Mutating a minibinder against a DUF5655 protein

The target is a DUF5655 domain-containing protein from the Parcubacteria group, possibly one domain of it: MRITFQSQENIQNIMRHCGYFFIKQEQNELAFVRPLSSAGSGYPRFHIYVNMEKFPHETQINLHLDQKKPVYRGTTAHSGEYEGEIVEKETKRIKQILGL

The starting design is a 93-residue minibinder: QLSLKEFLRGMVAFIKDEAEETDDPKEFIEIIKNLAENFDYWDFDEYPEGDTLRSIKNVVKKYYKKFKKSGNVDKKTLKDQISELEKLVKKLN

This is the structural model for those sequences.
């Protein structure tokens, strides 16, 4: 899911208010993560990649869900439906925080 | 939305998972540096648990410095970091 907006505010402050922590930067792309659960592993978690190439005229947030599933639980047929719903809910939450 | 405790427990779990998944110790050490930098944007006075949060920041920074100095991510030092962070996160509400 992609969210595009315009802001001059520091992106790390924006992402902190959304509940994300910064993990790395490669040139104009910043990576952030937000765990969904505290249940002993860092998975599932949201990944955000922020493209700052056109900052401050445009900021692109690309949102992904990362599910690192054990092989023993290899029934993945239904995870795609839950991922879509989970990603949509997170997108709406972020847009609300951003005022979009 | 996760509580502060759940959020920081997720950070500790992320450190553990990345240590197992990352083949290049330089990449992991850079991630630990960046995790420590997140706290530079926090106003600890906004939180009743501000002293505990400050201690968590200091632990992440301490272990970044240890890893940077050695240039390696040895299992004992990593285990010590995880243990110290878990103890502090348990103090959060």
């Amino acid at each position: 899911m992609r969210i595009t907006f315009q802001s001059q505010e520091n992106i790390q402050n924006i992402m902190r208010h959304c509940g994300y922590f910064f993990i790395k930067q490669e040139q104009n792309e910043l990576a952030f993560v937000r765990p969904l659960s505290s249940a002993g592993s860092g998975y599932p978690r949201f990944h955000i990649y922020v493209n700052m190439e056109k900052f401050p005229h445009e900021t692109q947030i690309n949102l992904h869900l990362d599910q690192k599933k054990p092989v023993y639980r290899g029934t993945t047929a239904h995870s795609g439906e839950y991922e879509g719903e989970i990603v949509e809910k997170e997108t709406k939450r972020i847009k609300q925080i951003l005022g979009l | 939305q996760l509580s502060l405790k759940e959020f920081l427990r997720g950070m500790v779990a992320f450190i553990k998972d990345e240590a197992e998944e990352t083949d290049d110790p330089k990449e992991f050490i850079e991630i630990i540096k960046n995790l420590a930098e997140n706290f530079d944007y926090w106003d600890f006075d906004e939180y009743p648990e501000g002293d505990t949060l400050r201690s968590i920041k200091n632990v992440v920074k301490k272990y970044y410095k240890k890893f940077k100095k050695s240039g390696n991510v040895d299992k004992k030092t990593l285990k010590d970091q995880i243990s110290e962070l878990e103890k502090l996160v348990k103090k959060l509400n």

The site centers on the target's strand residues Phe21, Phe22, Ile23 and Val33, bordered by Arg16, Arg45 and a loop that includes Ser38 and Tyr43. The binder covers it mainly with its first two helices. All structures and binding effects here come from computation, not measurement.

1. What do Trp42Phe + Asp74Pro do to the starting design? The pair is computed to be favorable and gives the new running best. Both sit in binder loops. The smaller ring at position 42 still rests against target Arg16, while position 74 has no lasting contact before or after, so the contacts leave the gain unexplained.

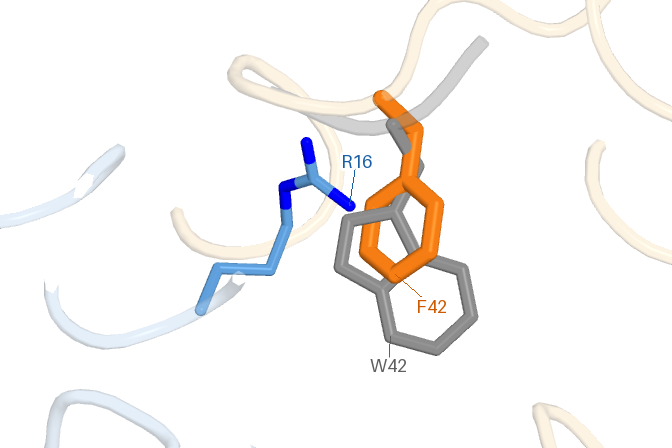
Trp42Phe beside target Arg16, with the old side chain gray, the new one orange and the target's residues blue. Throughout, dashed lines are the polar contacts of just the one model drawn; only those that persist from model to model count as bonds in the text.

2. How does the first helix take Asp17Tyr + Glu18Trp? This candidate is predicted to bind worse than the running best. Position 17 shifts its hydrogen bond from the backbone of target Gly42 to that of Gly40 and leaves Tyr43. The tryptophan lies against target Arg45 but cannot replace the glutamate's salt bridge, a plausible cost.

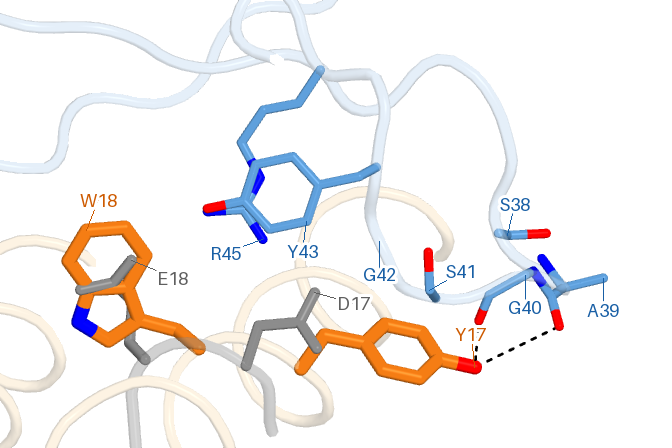
Asp17Tyr + Glu18Trp with target Gly40, Gly42, Tyr43 and Arg45.

3. What about Gly10Trp + Glu18Leu, in the same helix? The predicted effect is strongly negative. Where glycine only grazed the surface, tryptophan presses on target Phe21, Val33 and Pro35, and leucine gives up the salt bridge to target Arg45. Contacts form elsewhere, but binder Phe7 loses target Gly19 and Tyr20, and binder Met11 loses target Phe21, suggesting that the large ring displaces its neighbors.

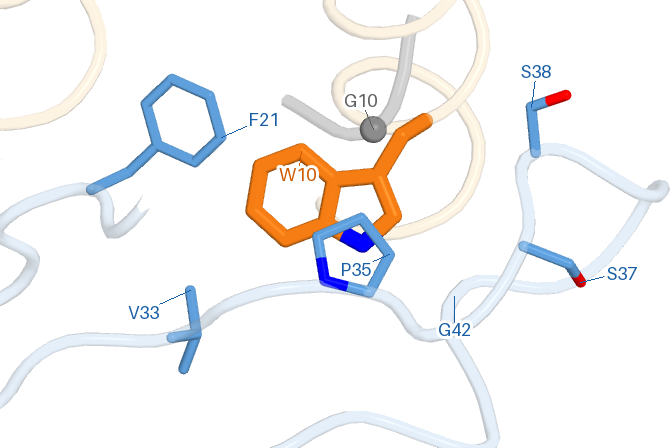
Gly10Trp among target Phe21, Val33 and Pro35.

4. Where do Phe7Tyr + Ile31Leu lead? The candidate outperforms the running best in silico, and both mutations carry forward. In the first helix, Tyr7 keeps the ring's contacts with target Gly19, Tyr20 and Phe21 and adds a hydrogen bond to the Tyr20 backbone. In the second, Leu31 settles against target Ile23, which isoleucine hardly reached. Either could account for the gain.

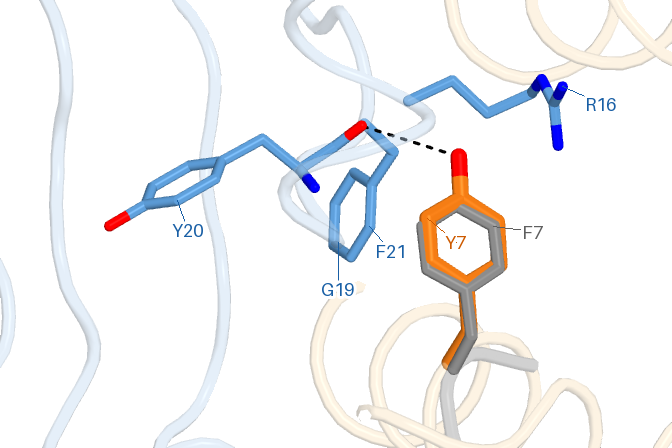
Phe7Tyr with target Arg16, Gly19, Tyr20 and Phe21.

5. What happens with Arg9Lys + Asn38Gly? Binding is predicted to be much worse. In the second helix, Asn38 lay against target Phe21 and Phe22 and hydrogen-bonded to the Phe22 backbone. Glycine keeps almost none of this and may also loosen the helix. Position 9 loses target Ser38 too, so the blame cannot be pinned on one mutation.

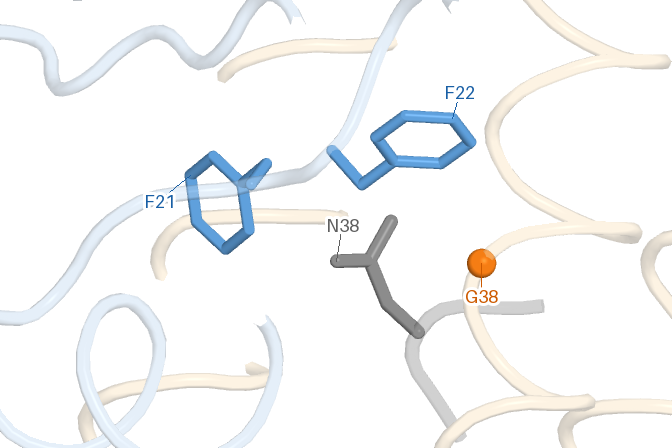
Asn38Gly next to target Phe21 and Phe22.

6. How do Tyr7Gln + Asn38Thr + Phe42Trp fare? Together they are computed to be highly unfavorable. Thr38 retains the hydrogen bond to the target's Phe22 backbone, and Trp42 still meets target Arg16. Gln7, however, only skims the patch that tyrosine covered, and binder Leu31 leaves target Ile23. Thinner hydrophobic coverage is a likely contributor.

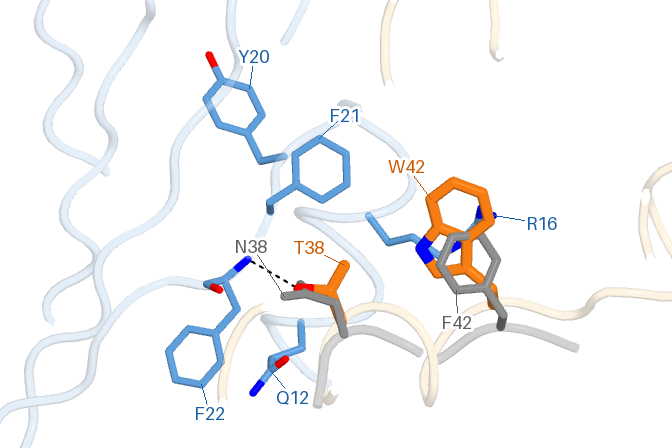
Asn38Thr + Phe42Trp with target Arg16, Phe21 and Phe22.

7. What comes of Gly10Met + Glu21Ser? The candidate underperforms the running best in silico. Met10 reaches target Pro35, Ser37 and Ser38, while the short serine farther along the first helix loses glutamate's hydrogen bond to target Tyr43. The added contacts may not repay that loss, or bulk at position 10 may itself be a burden.

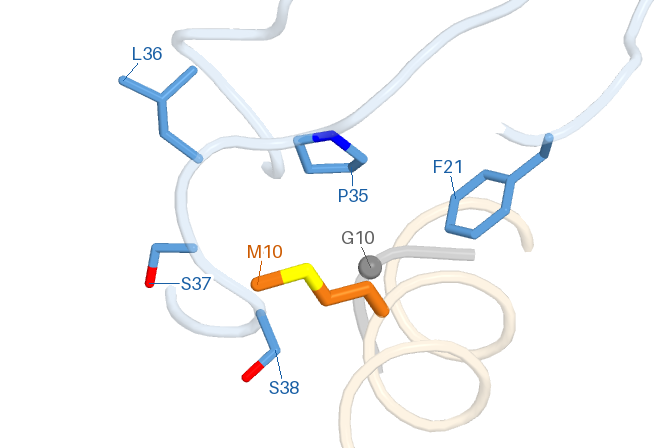
Gly10Met near target Pro35, Ser37 and Ser38.

8. And Tyr7Trp + Gly10Trp + Phe14Trp? Their predicted effect is negative by a wide margin. Previously, Tyr7 and Phe14 both touched target Phe21, with Phe14 also spanning target Ile23, Val33 and Arg45. The new complex cannot be modelled reliably, so crowding by three tryptophans on one helix face is only a guess.

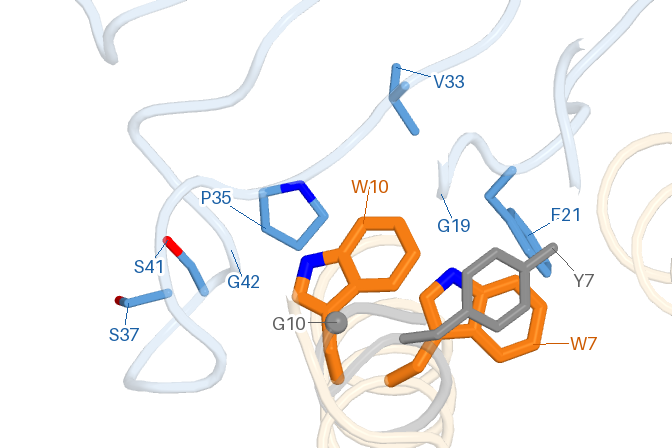
Tyr7Trp + Gly10Trp with target Gly19, Phe21, Val33 and Pro35.

9. How does Tyr7Met + Phe42Trp compare with the running best? It is predicted to bind worse. Methionine stays on target Gly19 and Phe21 but loses Tyr20, hydrogen bond included, and binder Phe14 slips off target Phe21. Trp42 keeps the contact with target Arg16. A flexible chain at position 7 may cover this patch less well than a flat ring.

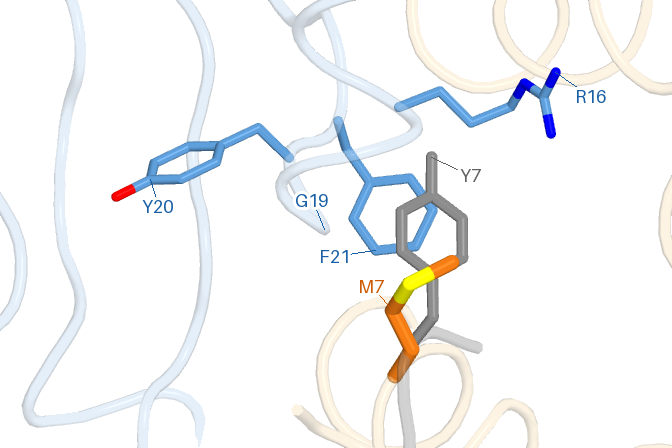
Tyr7Met beside target Gly19, Tyr20 and Phe21.

10. What is the effect of Tyr7His + Tyr47Gln? It is computed to be very unfavorable. The smaller, more polar histidine hydrogen-bonds to the backbone of target Gly19 instead of Tyr20, which it no longer touches. In a binder loop, Gln47 drops the hydrogen bond that tyrosine made to target Arg16. Both losses could matter.

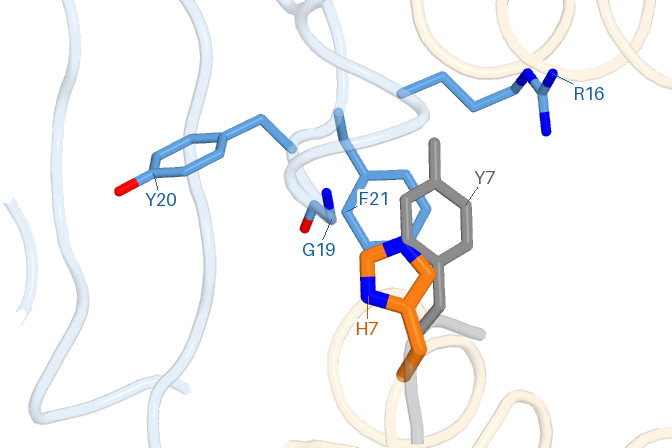
Tyr7His with target Arg16, Gly19, Tyr20 and Phe21.

11. How does the second helix respond to Asn38Ser + Tyr41Asp? The candidate underperforms badly in silico. It replaces both the asparagine that held the target's Phe22 backbone and the ring that leaned on target Gln12. The binder's placement is too uncertain to say what the shorter side chains do instead.

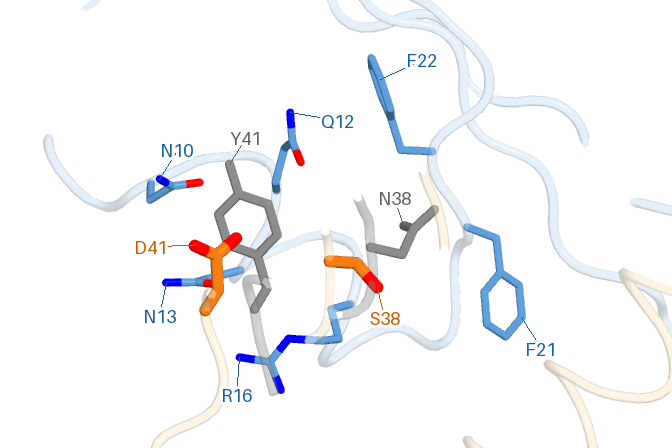
Asn38Ser + Tyr41Asp with target Gln12, Arg16 and Phe22.

12. What about Asn38Ser + Tyr41Asn? This pair is predicted to bind far worse than the running best. Asn41 hydrogen-bonds to target Asn10 and Gln12, but Ser38 merely brushes target Phe22, apparently too short to hold its backbone here. Binder Asp17 and Glu21 also lose interactions with target Tyr43. New hydrogen bonds alone do not ensure a better prediction.

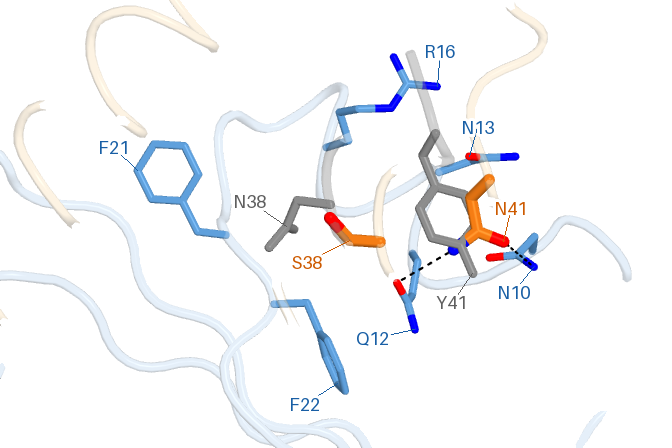
Asn38Ser + Tyr41Asn with target Asn10, Gln12 and Phe22.

13. What do Tyr7Met + Met11Phe + Val89Ile bring? The predicted effect is negative. Met7 again misses target Tyr20, and position 89, in the fourth helix, stays off the interface. Phe11 takes over methionine's contact with target Phe21, yet binder Phe14 and Leu35 both lose that ring, hinting at a poorer fit around it.

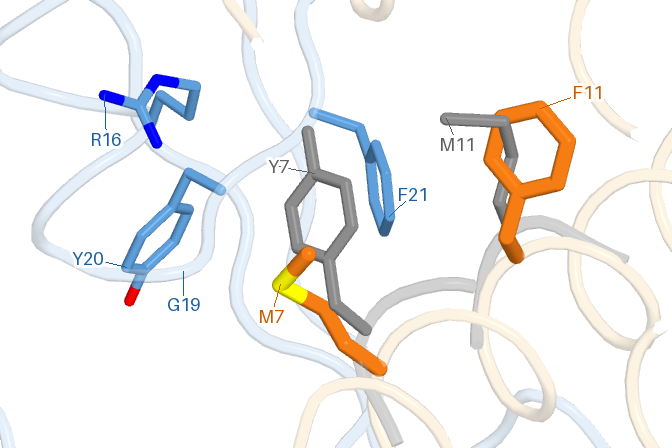
Tyr7Met + Met11Phe near target Gly19, Tyr20 and Phe21.

14. How do Leu8Phe + Val12Arg + Glu37Lys play out? The candidate is predicted to bind better and becomes the running best. Positions 8 and 12, in the first helix, make no persistent target contact, and position 37, in the second, only grazes target Phe22 before and after. The contacts do not explain the gain. Binder Tyr7 even loses its hydrogen bond to target Tyr20, which suggests that bond is dispensable.

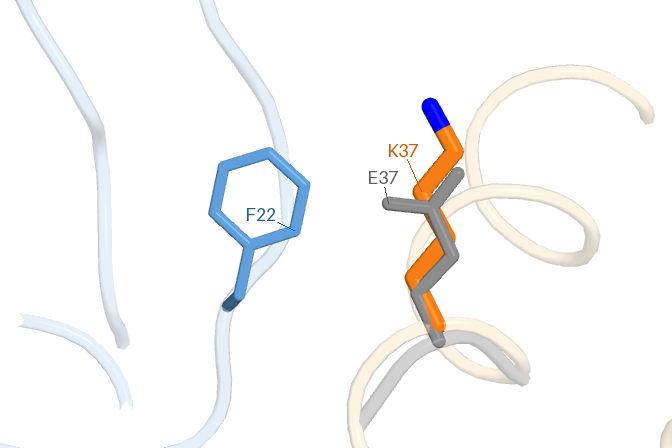
Glu37Lys next to target Phe22.

15. What follows from Leu2Ile + Glu18His? The pair is computed to be strongly unfavorable. Near the binder's N-terminus, Ile2 makes firmer contact with target Gly19. But histidine, usually uncharged, forfeits the salt bridge to target Arg45, and binder Tyr47 loses its hydrogen bond to target Arg16. Letting go of these arginines probably outweighs the new contact.

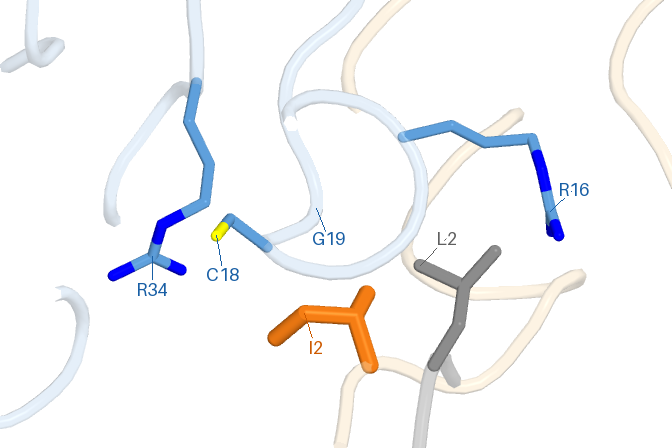
Leu2Ile with target Arg16, Cys18, Gly19 and Arg34.

16. How does Phe14Ile + Lys37Ala do? It underperforms the running best in silico by a large margin. Ile14 keeps target Phe21 and Val33 and picks up Pro35, but misses Ile23 and Arg45. Position 37 remains marginal, and binder Tyr7 regains its hydrogen bond. The lost reach of the phenyl ring is the likelier cause, though it is not tested alone.

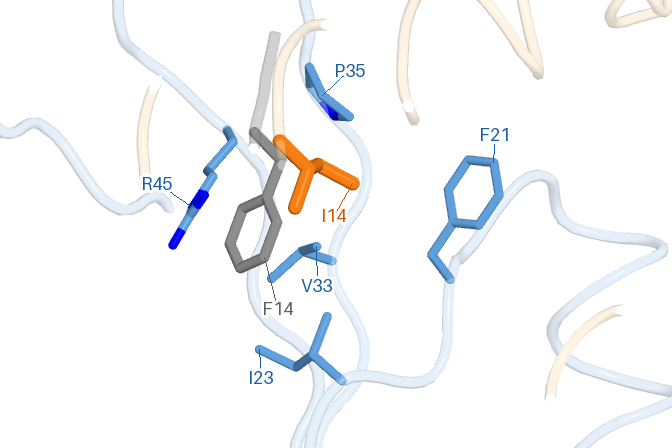
Phe14Ile among target Phe21, Ile23, Val33, Pro35 and Arg45.

The best design overall is candidate 14: QLSLKEYFRGMRAFIKDEAEETDDPKEFIELIKNLAKNFDYFDFDEYPEGDTLRSIKNVVKKYYKKFKKSGNVPKKTLKDQISELEKLVKKLN

It carries Phe7Tyr + Leu8Phe + Val12Arg + Ile31Leu + Glu37Lys + Trp42Phe + Asp74Pro and is predicted to bind far better than the start, with a confidently modelled interface.

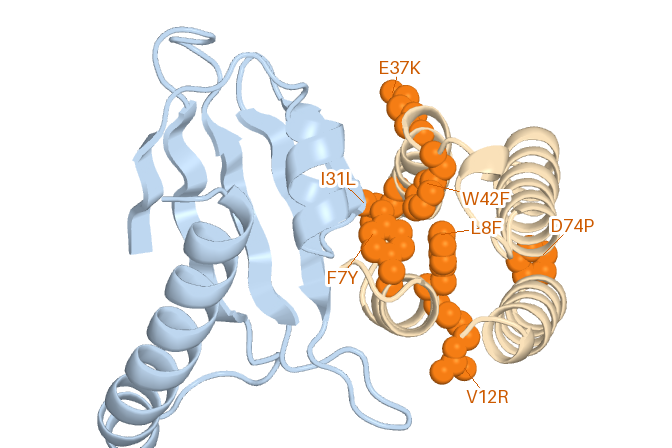
The final complex, with the target pale blue, the binder pale orange and side chains that differ from the start as orange spheres.

The predictions favor a close hydrophobic fit over the target's strands: binder Tyr7, Met11, Phe14 and Leu35 around target Phe21, and binder Leu31 on target Ile23. Polar groups complete that fit, with binder Asn34 and Asn38 hydrogen-bonding to the target backbone at Ile23 and Phe22. On one flank, the favored design has acids, with Glu18 pairing with target Arg45, and Asp17 and Glu21 holding target Gly42 and Tyr43. On the other it has the aromatics Tyr41, Phe42 and Tyr47 around target Arg16.

The predictions disfavor candidates that put bulk at binder position 10, remove the charge at 18, shorten Asn38, or replace Tyr7 or Phe14. Because the mutations always come in groups, these are patterns across candidates, and the share of each residue remains an inference.